Client: What surface does this minibinder cover on its target, a eukaryotic peptidylprolyl isomerase?

The target sequence is: MNLLKYLSLTLLAPVALSATLDIKTTHSVSCTRKTQPGDTVHMHYRGTLSDGSEFDSSYKRHAPLVFPVGKGVVIKGWDQGLLDMCVGEKRTLTIPPEYGYGSRGVGPIPGGATLVFETELVGIDGVDKDEL

The starting binder is: MTRLERYQKESVELTLKYLDEAEYYTEEEVIEAFDEFAKEHGYSAQLLFMIDMALKNVLEKINQ

Predicted complex (target, then binder):
């Protein structure tokens, strides 16, 4: 009943100026085994700049990104924002430059950019569906 | 394993190696190694994002 009010306010929030990592669950899943540091996760994502320009998408490649979370192999916003996550859960991460690519930028991402990632946890290596 | 999956796995392995062995390398050696890996794989948008952050993390560890 009141979901529309909440979505309207959050959609219009000024994303580009956030100095803190914002983690918003967009599709909730109940589970007992959640991601923890060192897990090898399979993560679908779509990355956009604050103006909505898409710079990357695992969906276009038909393959999730596979990496050990919490190990420094991805941007800081991912290493923090993808913990405590259930298989099937979706999150939108709004990542200020301090948690992203900083003042330098990379490719289509300008320096000082706030990044928005829509993420979906596809699976965790070594974790069967029966344990979820 | 697809070419993309192998590519991602190699990026992770490179990063973990240099994070583990950071004390044995100079900043210049690490920058060169990451640049060579990126060139070998054609600087794809996905790889650029992972490699730049990984390099930053390794350089921070070297300077601790």
């Amino acid at each position: 009943m009141n979901l529309l009010k909440y979505l309207s306010l959050t959609l219009l929030a000024p994303v580009a100026l956030s100095a803190t990592l914002d983690i918003k669950t967009t599709h909730s899943v109940s589970c007992t085994r959640k991601t923890q540091p060192g897990d090898t996760v399979h993560m679908h994502y779509r990355g956009t700049l604050s103006d909505g320009s898409e710079f990357d998408s695992s969906y276009k490649r038909h393959a999730p990104l596979v990496f050990p979370v919490g190990k420094g192999v991805v941007i800081k916003g991912w290493d923090q924002g993808l913990l405590d996550m259930c298989v099937g859960e979706k999150r939108t991460l709004t990542i200020p430059p301090e948690y992203g690519y900083g003042s330098r930028g990379v490719g289509p991402i300008p320096g000082g950019a706030t990044l928005v990632f829509e993420t979906e946890l596809v699976g965790i290596d070594g974790v069967d569906k029966d344990e979820l | 394993m697809t070419r993309l999956e192998r590519y991602q796995k190699e990026s992770v392995e490179l990063t973990l190696k240099y994070l583990d062995e950071a004390e044995y390398y100079t900043e210049e050696e690490v920058i060169e190694a990451f640049d060579e890996f990126a060139k070998e794989h054609g600087y794809s948008a996905q790889l650029l994002f992972m490699i730049d952050m990984a390099l930053k993390n390794v350089l921070e560890k070297i300077n601790q």

Consultant: It covers a largely hydrophobic patch. The binder's first helix lies against target residues L65 to P68, G72 and V73, while its third reaches target F55, R61, V74, I75, Y101 and V106. All structures and outcomes here are computed predictions, with no experimental check.

Client: The first step is V12W. Binder V12, in the first helix, rests on target F67, P68 and V73. Does this make a better binder?

Consultant: No, it's predicted to be no different, so the starting design remains the current lead. Tryptophan keeps those contacts and adds target T40 and V66. There seems to be room for the ring, but no reward.

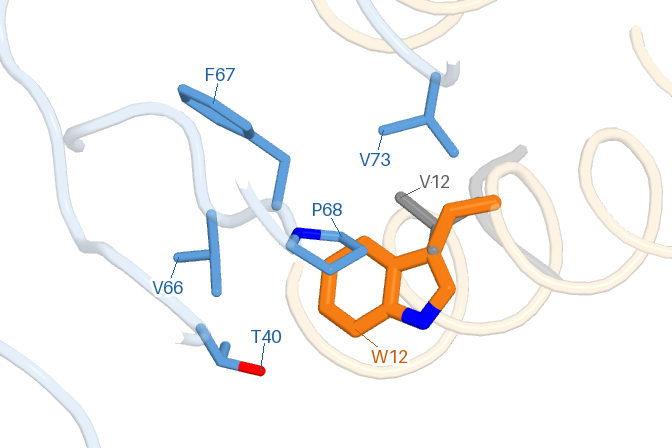
V12W beside target T40, V66, F67, P68 and V73, with the old side chain gray, the new one orange and target residues blue. Dashes in these pictures mark polar contacts in a single prediction; the text counts only contacts that most of the models share.

Client: Does V12L, replacing that same valine, reduce affinity?

Consultant: Yes, predicted affinity decreases, and V12 stays. The variant has no reliably modelled placement. Since the larger tryptophan is tolerated, size alone doesn't explain this.

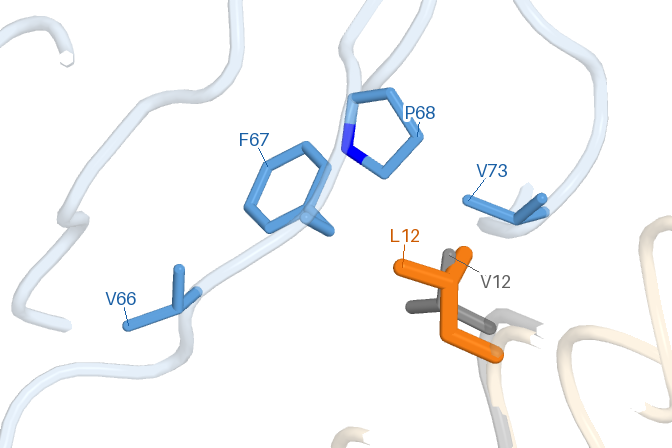
V12L with target V66, F67, P68 and V73.

Client: I'm thinking about Q46N in the third helix, where glutamine hydrogen-bonds to target R61 and touches L65. Worth it?

Consultant: Not for binding; no change is expected, so Q46 stays. The shorter amide still touches R61 but gives up the hydrogen bond and L65, apparently at little cost in this design.

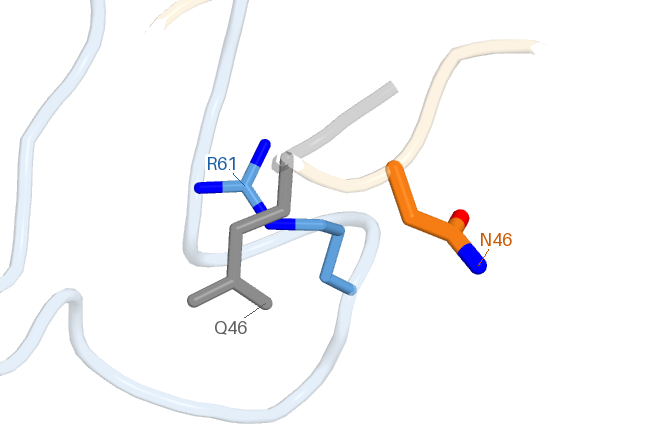
Q46N near target R61, with the old binder laid onto the new pose.

Client: Binder D52, also in the third helix, sits against target V106. Does D52W improve the binder?

Consultant: No, it's predicted to be worse, and is dropped. No dependable bound arrangement emerges. The bulky ring may be hard to fit beside this target loop, though no contacts confirm that.

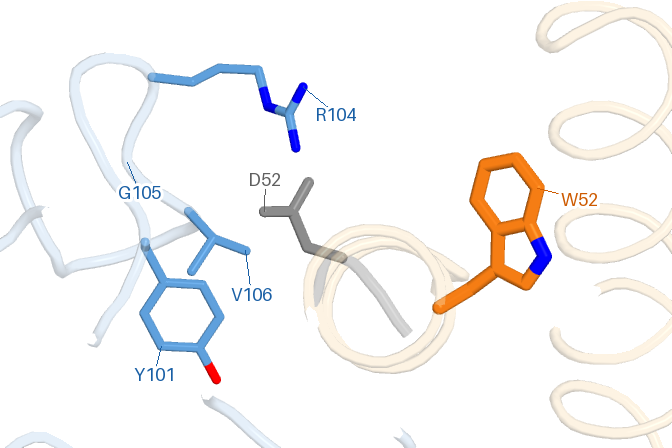
D52W laid onto the earlier design's pose, with target Y101, R104, G105 and V106.

Client: Does D52V, at that same contact with V106, weaken binding?

Consultant: No, predicted affinity seems steady, and the current lead is unchanged. Valine also touches V106, suggesting that a compact side chain can serve here without a negative charge.

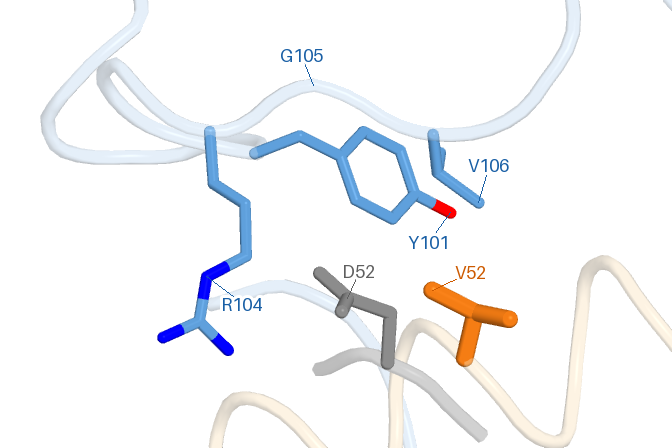
D52V with target Y101, R104, G105 and V106.

Client: What about A45K? This third-helix alanine only grazes target D56. Is it worth making?

Consultant: Probably, yes. A gain in binding is predicted, and A45K joins the current lead. Lysine only brushes target F55, D56 and R61, but binder Q46 and A54 gain hydrogen bonds to the backbones of target P64 and V73, respectively. Binder F49 also trades target F55 for L65. The benefit may come from this reseating, perhaps helped by lysine's attraction to D56.

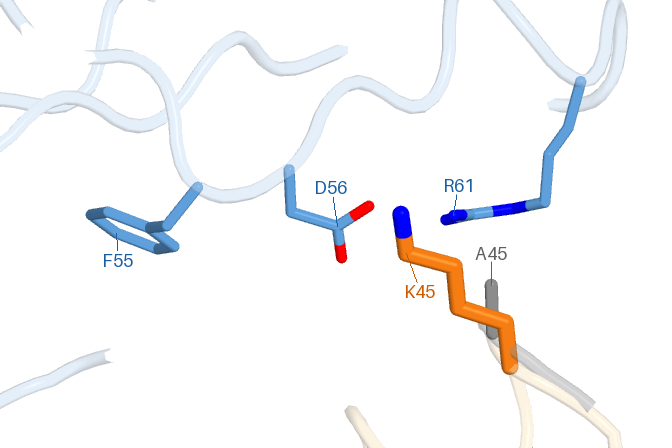
A45K near target F55, D56 and R61, with the old binder laid onto the new pose.

Client: Binder E60, late in the third helix, forms a salt bridge with target K76. Does E60L make a better binder?

Consultant: No, a far worse one in the prediction, so E60 stays. The variant's position on the target is uncertain. Leucine cannot pair with lysine's positive charge, so the substitution probably removes an anchor.

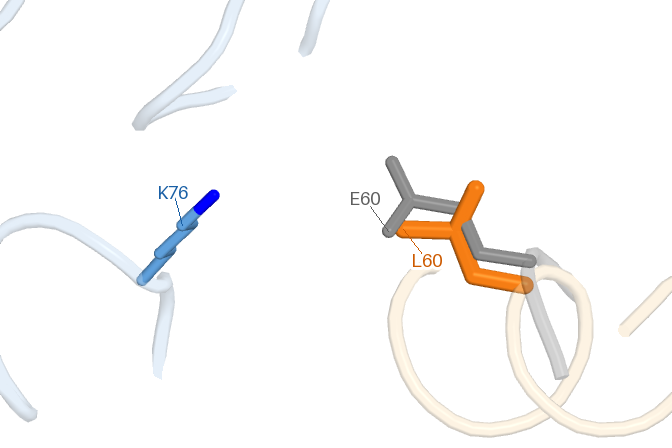
E60L with target K76.

Client: Binder F49, in the third helix, nestles among target Y45, L65, W78 and F117. Does F49L reduce affinity?

Consultant: Yes, computed affinity falls, and F49 is kept. Leucine touches target D56 and V106 instead, and the hydrogen bonds to the P64 and V73 backbones disappear. Leaving the aromatic pocket may contribute, but so may those wider changes.

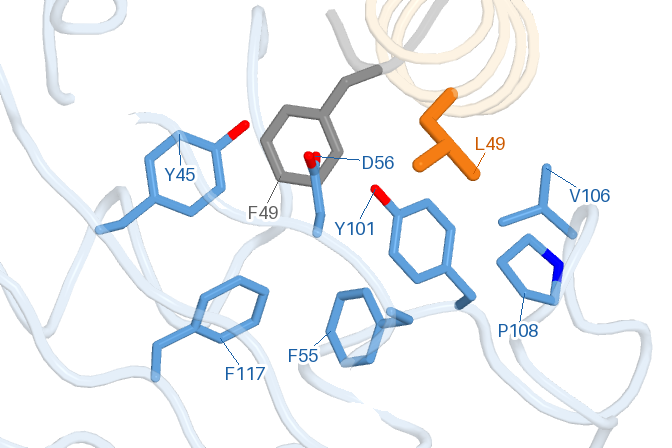
F49L with target Y45, F55, D56, Y101, V106, P108 and F117.

Client: I'm considering Y43N, at a binder loop position with no stable target contact. Worth it?

Consultant: Probably, yes. Binding is predicted to improve, so the current lead now carries Y43N and A45K. Asparagine makes no lasting contact either, so the interface doesn't explain the gain. It often suits turns and might favor the loop's shape.

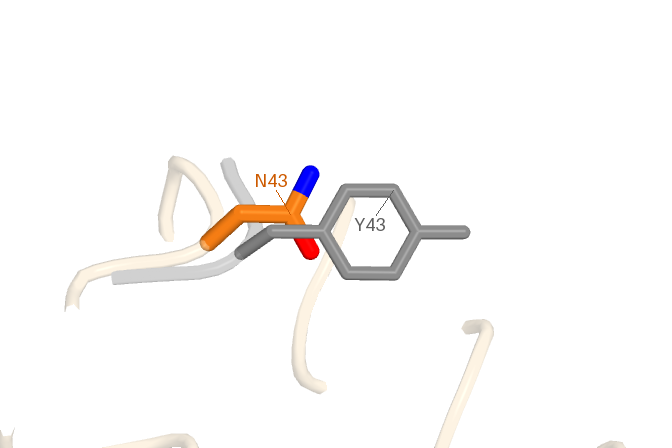
Y43N, with no target residue close enough to be drawn.

Client: Binder Q46 now hydrogen-bonds to target R61 and the P64 backbone, and touches L65. Does Q46N make this version a better binder?

Consultant: No, it's predicted to be far worse, and Q46 stays. Asparagine holds on to R61 but loses P64 and L65. Glutamine's extra reach seems to matter once the P64 bond exists, which would explain why a previously neutral substitution is now costly.

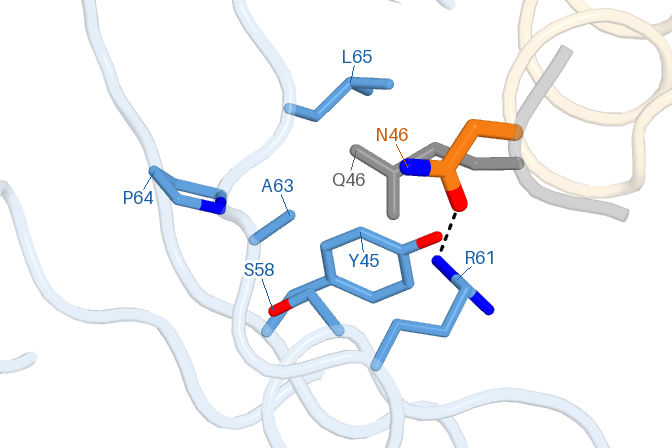
Q46N with target Y45, S58, R61, A63, P64 and L65.

Client: Binder A54, in the third helix, lightly touches target G72 and V73. Does A54R lower affinity?

Consultant: Yes, predicted affinity drops sharply, so alanine remains. The complex can't be modelled with confidence. A long, charged side chain plausibly has no room where the helix passes this target loop.

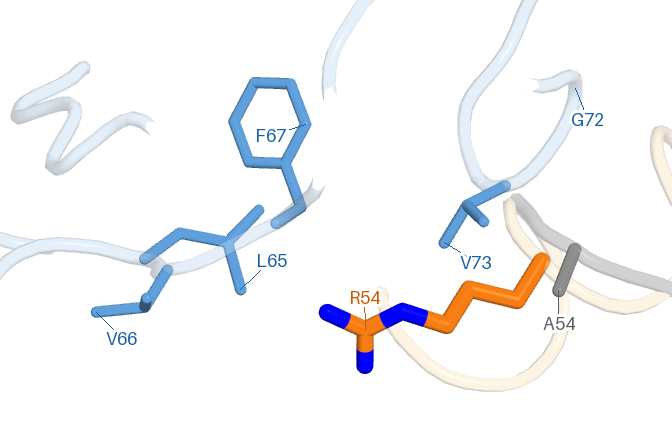
A54R with target L65, V66, F67, G72 and V73.

Client: How about Q46D, replacing the glutamine that meets target R61, P64 and L65? Is that worthwhile?

Consultant: Probably not; binding is predicted to fall steeply, and Q46 is kept. Aspartate touches R61 and hydrogen-bonds to it through its own backbone, but no salt bridge appears. It loses P64 and L65, while binder F49 loses target Y45 and L65. Like asparagine, it seems too short, despite its complementary charge.

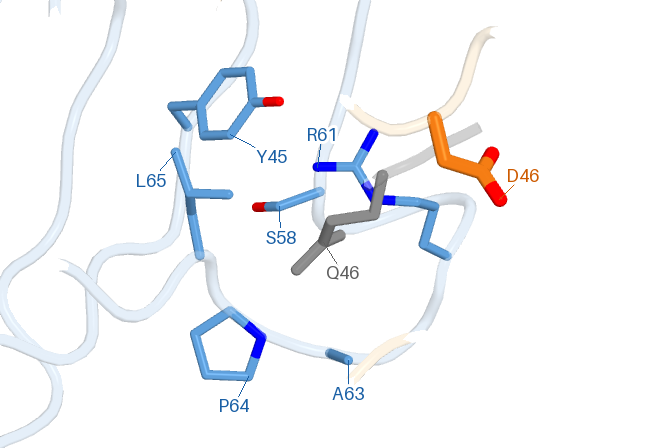
Q46D with target Y45, S58, R61, A63, P64 and L65.

Client: Binder K56, in the third helix, hydrogen-bonds to the backbone of target G100 and leans on Y101. Does K56P make a better binder?

Consultant: Yes, a far better one by prediction, and K56P enters the current lead. Proline sits against target I75 and Y101. The backbone of binder D52 gains a hydrogen bond to Y101, that of binder M53 gains one to the I75 backbone, and binder K45 settles against target R61. Proline usually disrupts helices because it lacks an amide hydrogen. Here that may free nearby carbonyls to bond with the target, while its ring supplies a compact nonpolar surface.

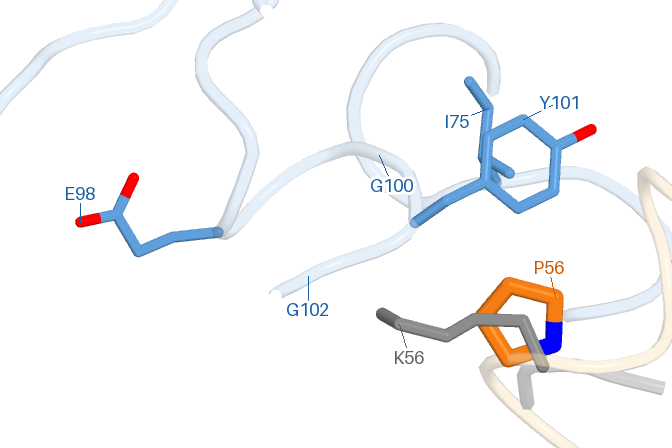
K56P with target I75, E98, G100, Y101 and G102.

Client: Does A54G, at the alanine skimming target G72 and V73, reduce affinity?

Consultant: Yes, modelled affinity decreases greatly, so A54 stays. Glycine makes a backbone hydrogen bond with V73, but binder K45 loses target R61, and binder Q46 loses its bonds to target A63 and P64. Glycine's flexibility may loosen the helix, or the missing methyl may alter how it sits.

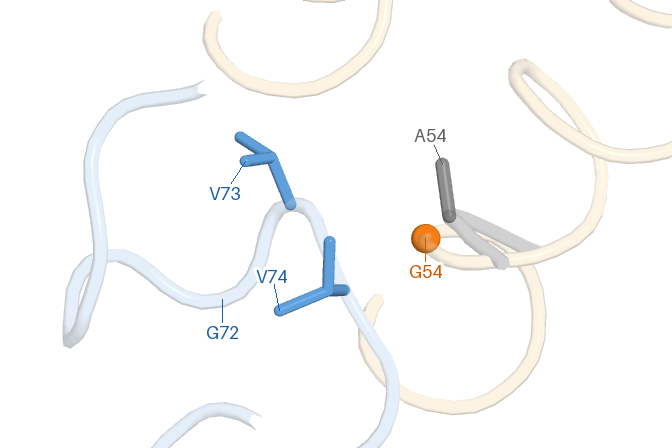
A54G with target G72, V73 and V74.

Client: I'm thinking about F49I, where phenylalanine contacts target Y45, L65, W78 and F117. Worth it?

Consultant: Not for binding; no change is expected, and the current lead keeps F49. Isoleucine touches target D56 instead of the pocket, and binder D52 and M53 lose their backbone bonds to target Y101. The contacts don't explain why this is tolerated when leucine, in an earlier design, is not. It does caution against calling the ring essential.

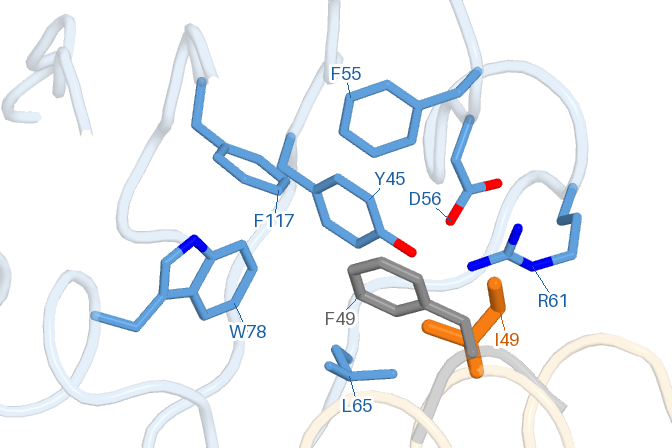
F49I with target Y45, F55, D56, R61, L65, W78 and F117.

Client: Binder D52 touches target V106 and bonds through its backbone to Y101. Does D52L give a better binder?

Consultant: No, this step is predicted to make it far worse, so D52 stays. Leucine keeps both contacts, but binder K45, Q46 and F49 lose target R61, A63 and W78, respectively. Given the earlier valine and tryptophan results, larger side chains here may displace the helix.

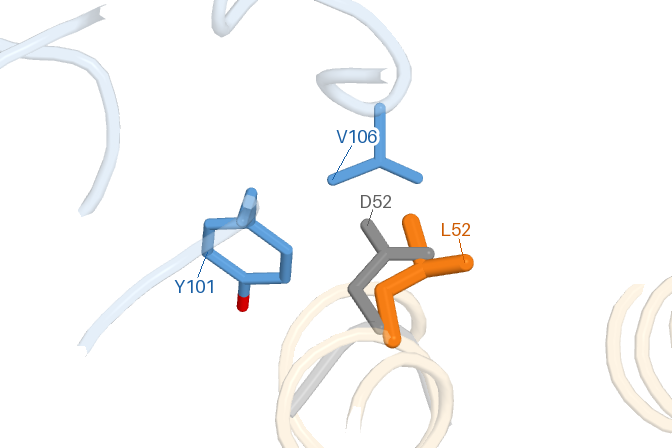
D52L with target Y101 and V106.

Client: Which design comes out best overall?

Consultant: The one carrying Y43N, A45K and K56P. It is predicted to bind far better than the start, with a confidently modelled interface.

Its sequence is: MTRLERYQKESVELTLKYLDEAEYYTEEEVIEAFDEFAKEHGNSKQLLFMIDMALPNVLEKINQ

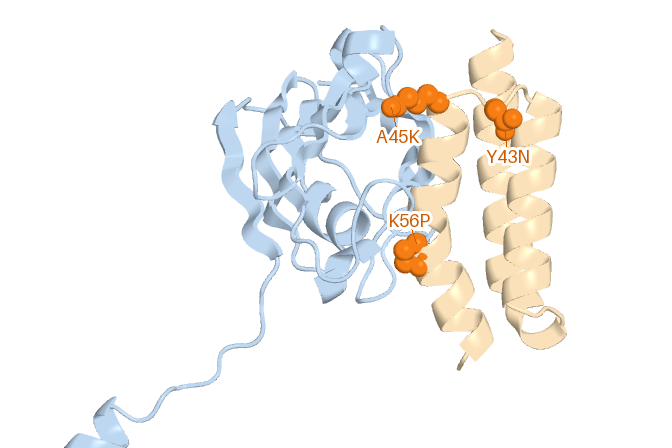
The whole final complex, with the target pale blue, the binder pale orange and side chains that differ from the start as orange spheres.

Client: So what does this target want from a binder?

Consultant: The predictions favor a closely seated third helix with a hydrophobic center and polar anchors. Binder F49 occupies the pocket of target Y45, L65, W78 and F117, although isoleucine is tolerated in the final design. Binder M53 covers target V74, I75 and W78, and binder N57 hydrogen-bonds to target G72, V74 and K76, though neither is tested by substitution. The favored anchors are glutamine at 46, long enough to reach both target R61 and the nearby backbone, and glutamate at 60, opposite target K76.

They also favor proline at binder position 56, against target I75 and Y101, along with lysine at 45 and asparagine in the loop at 43. The first helix adds nonpolar contacts, with valine or tryptophan acceptable at 12. Position 52 does best with compact aspartate or valine, and 54 with alanine.

The predicted liabilities are shortening Q46 in the improved binder, replacing E60 with leucine, arginine or glycine at 54, leucine or tryptophan at 52, and leucine at 12 or 49. A substitution that looks harmless in one design needs another look once its neighbors change.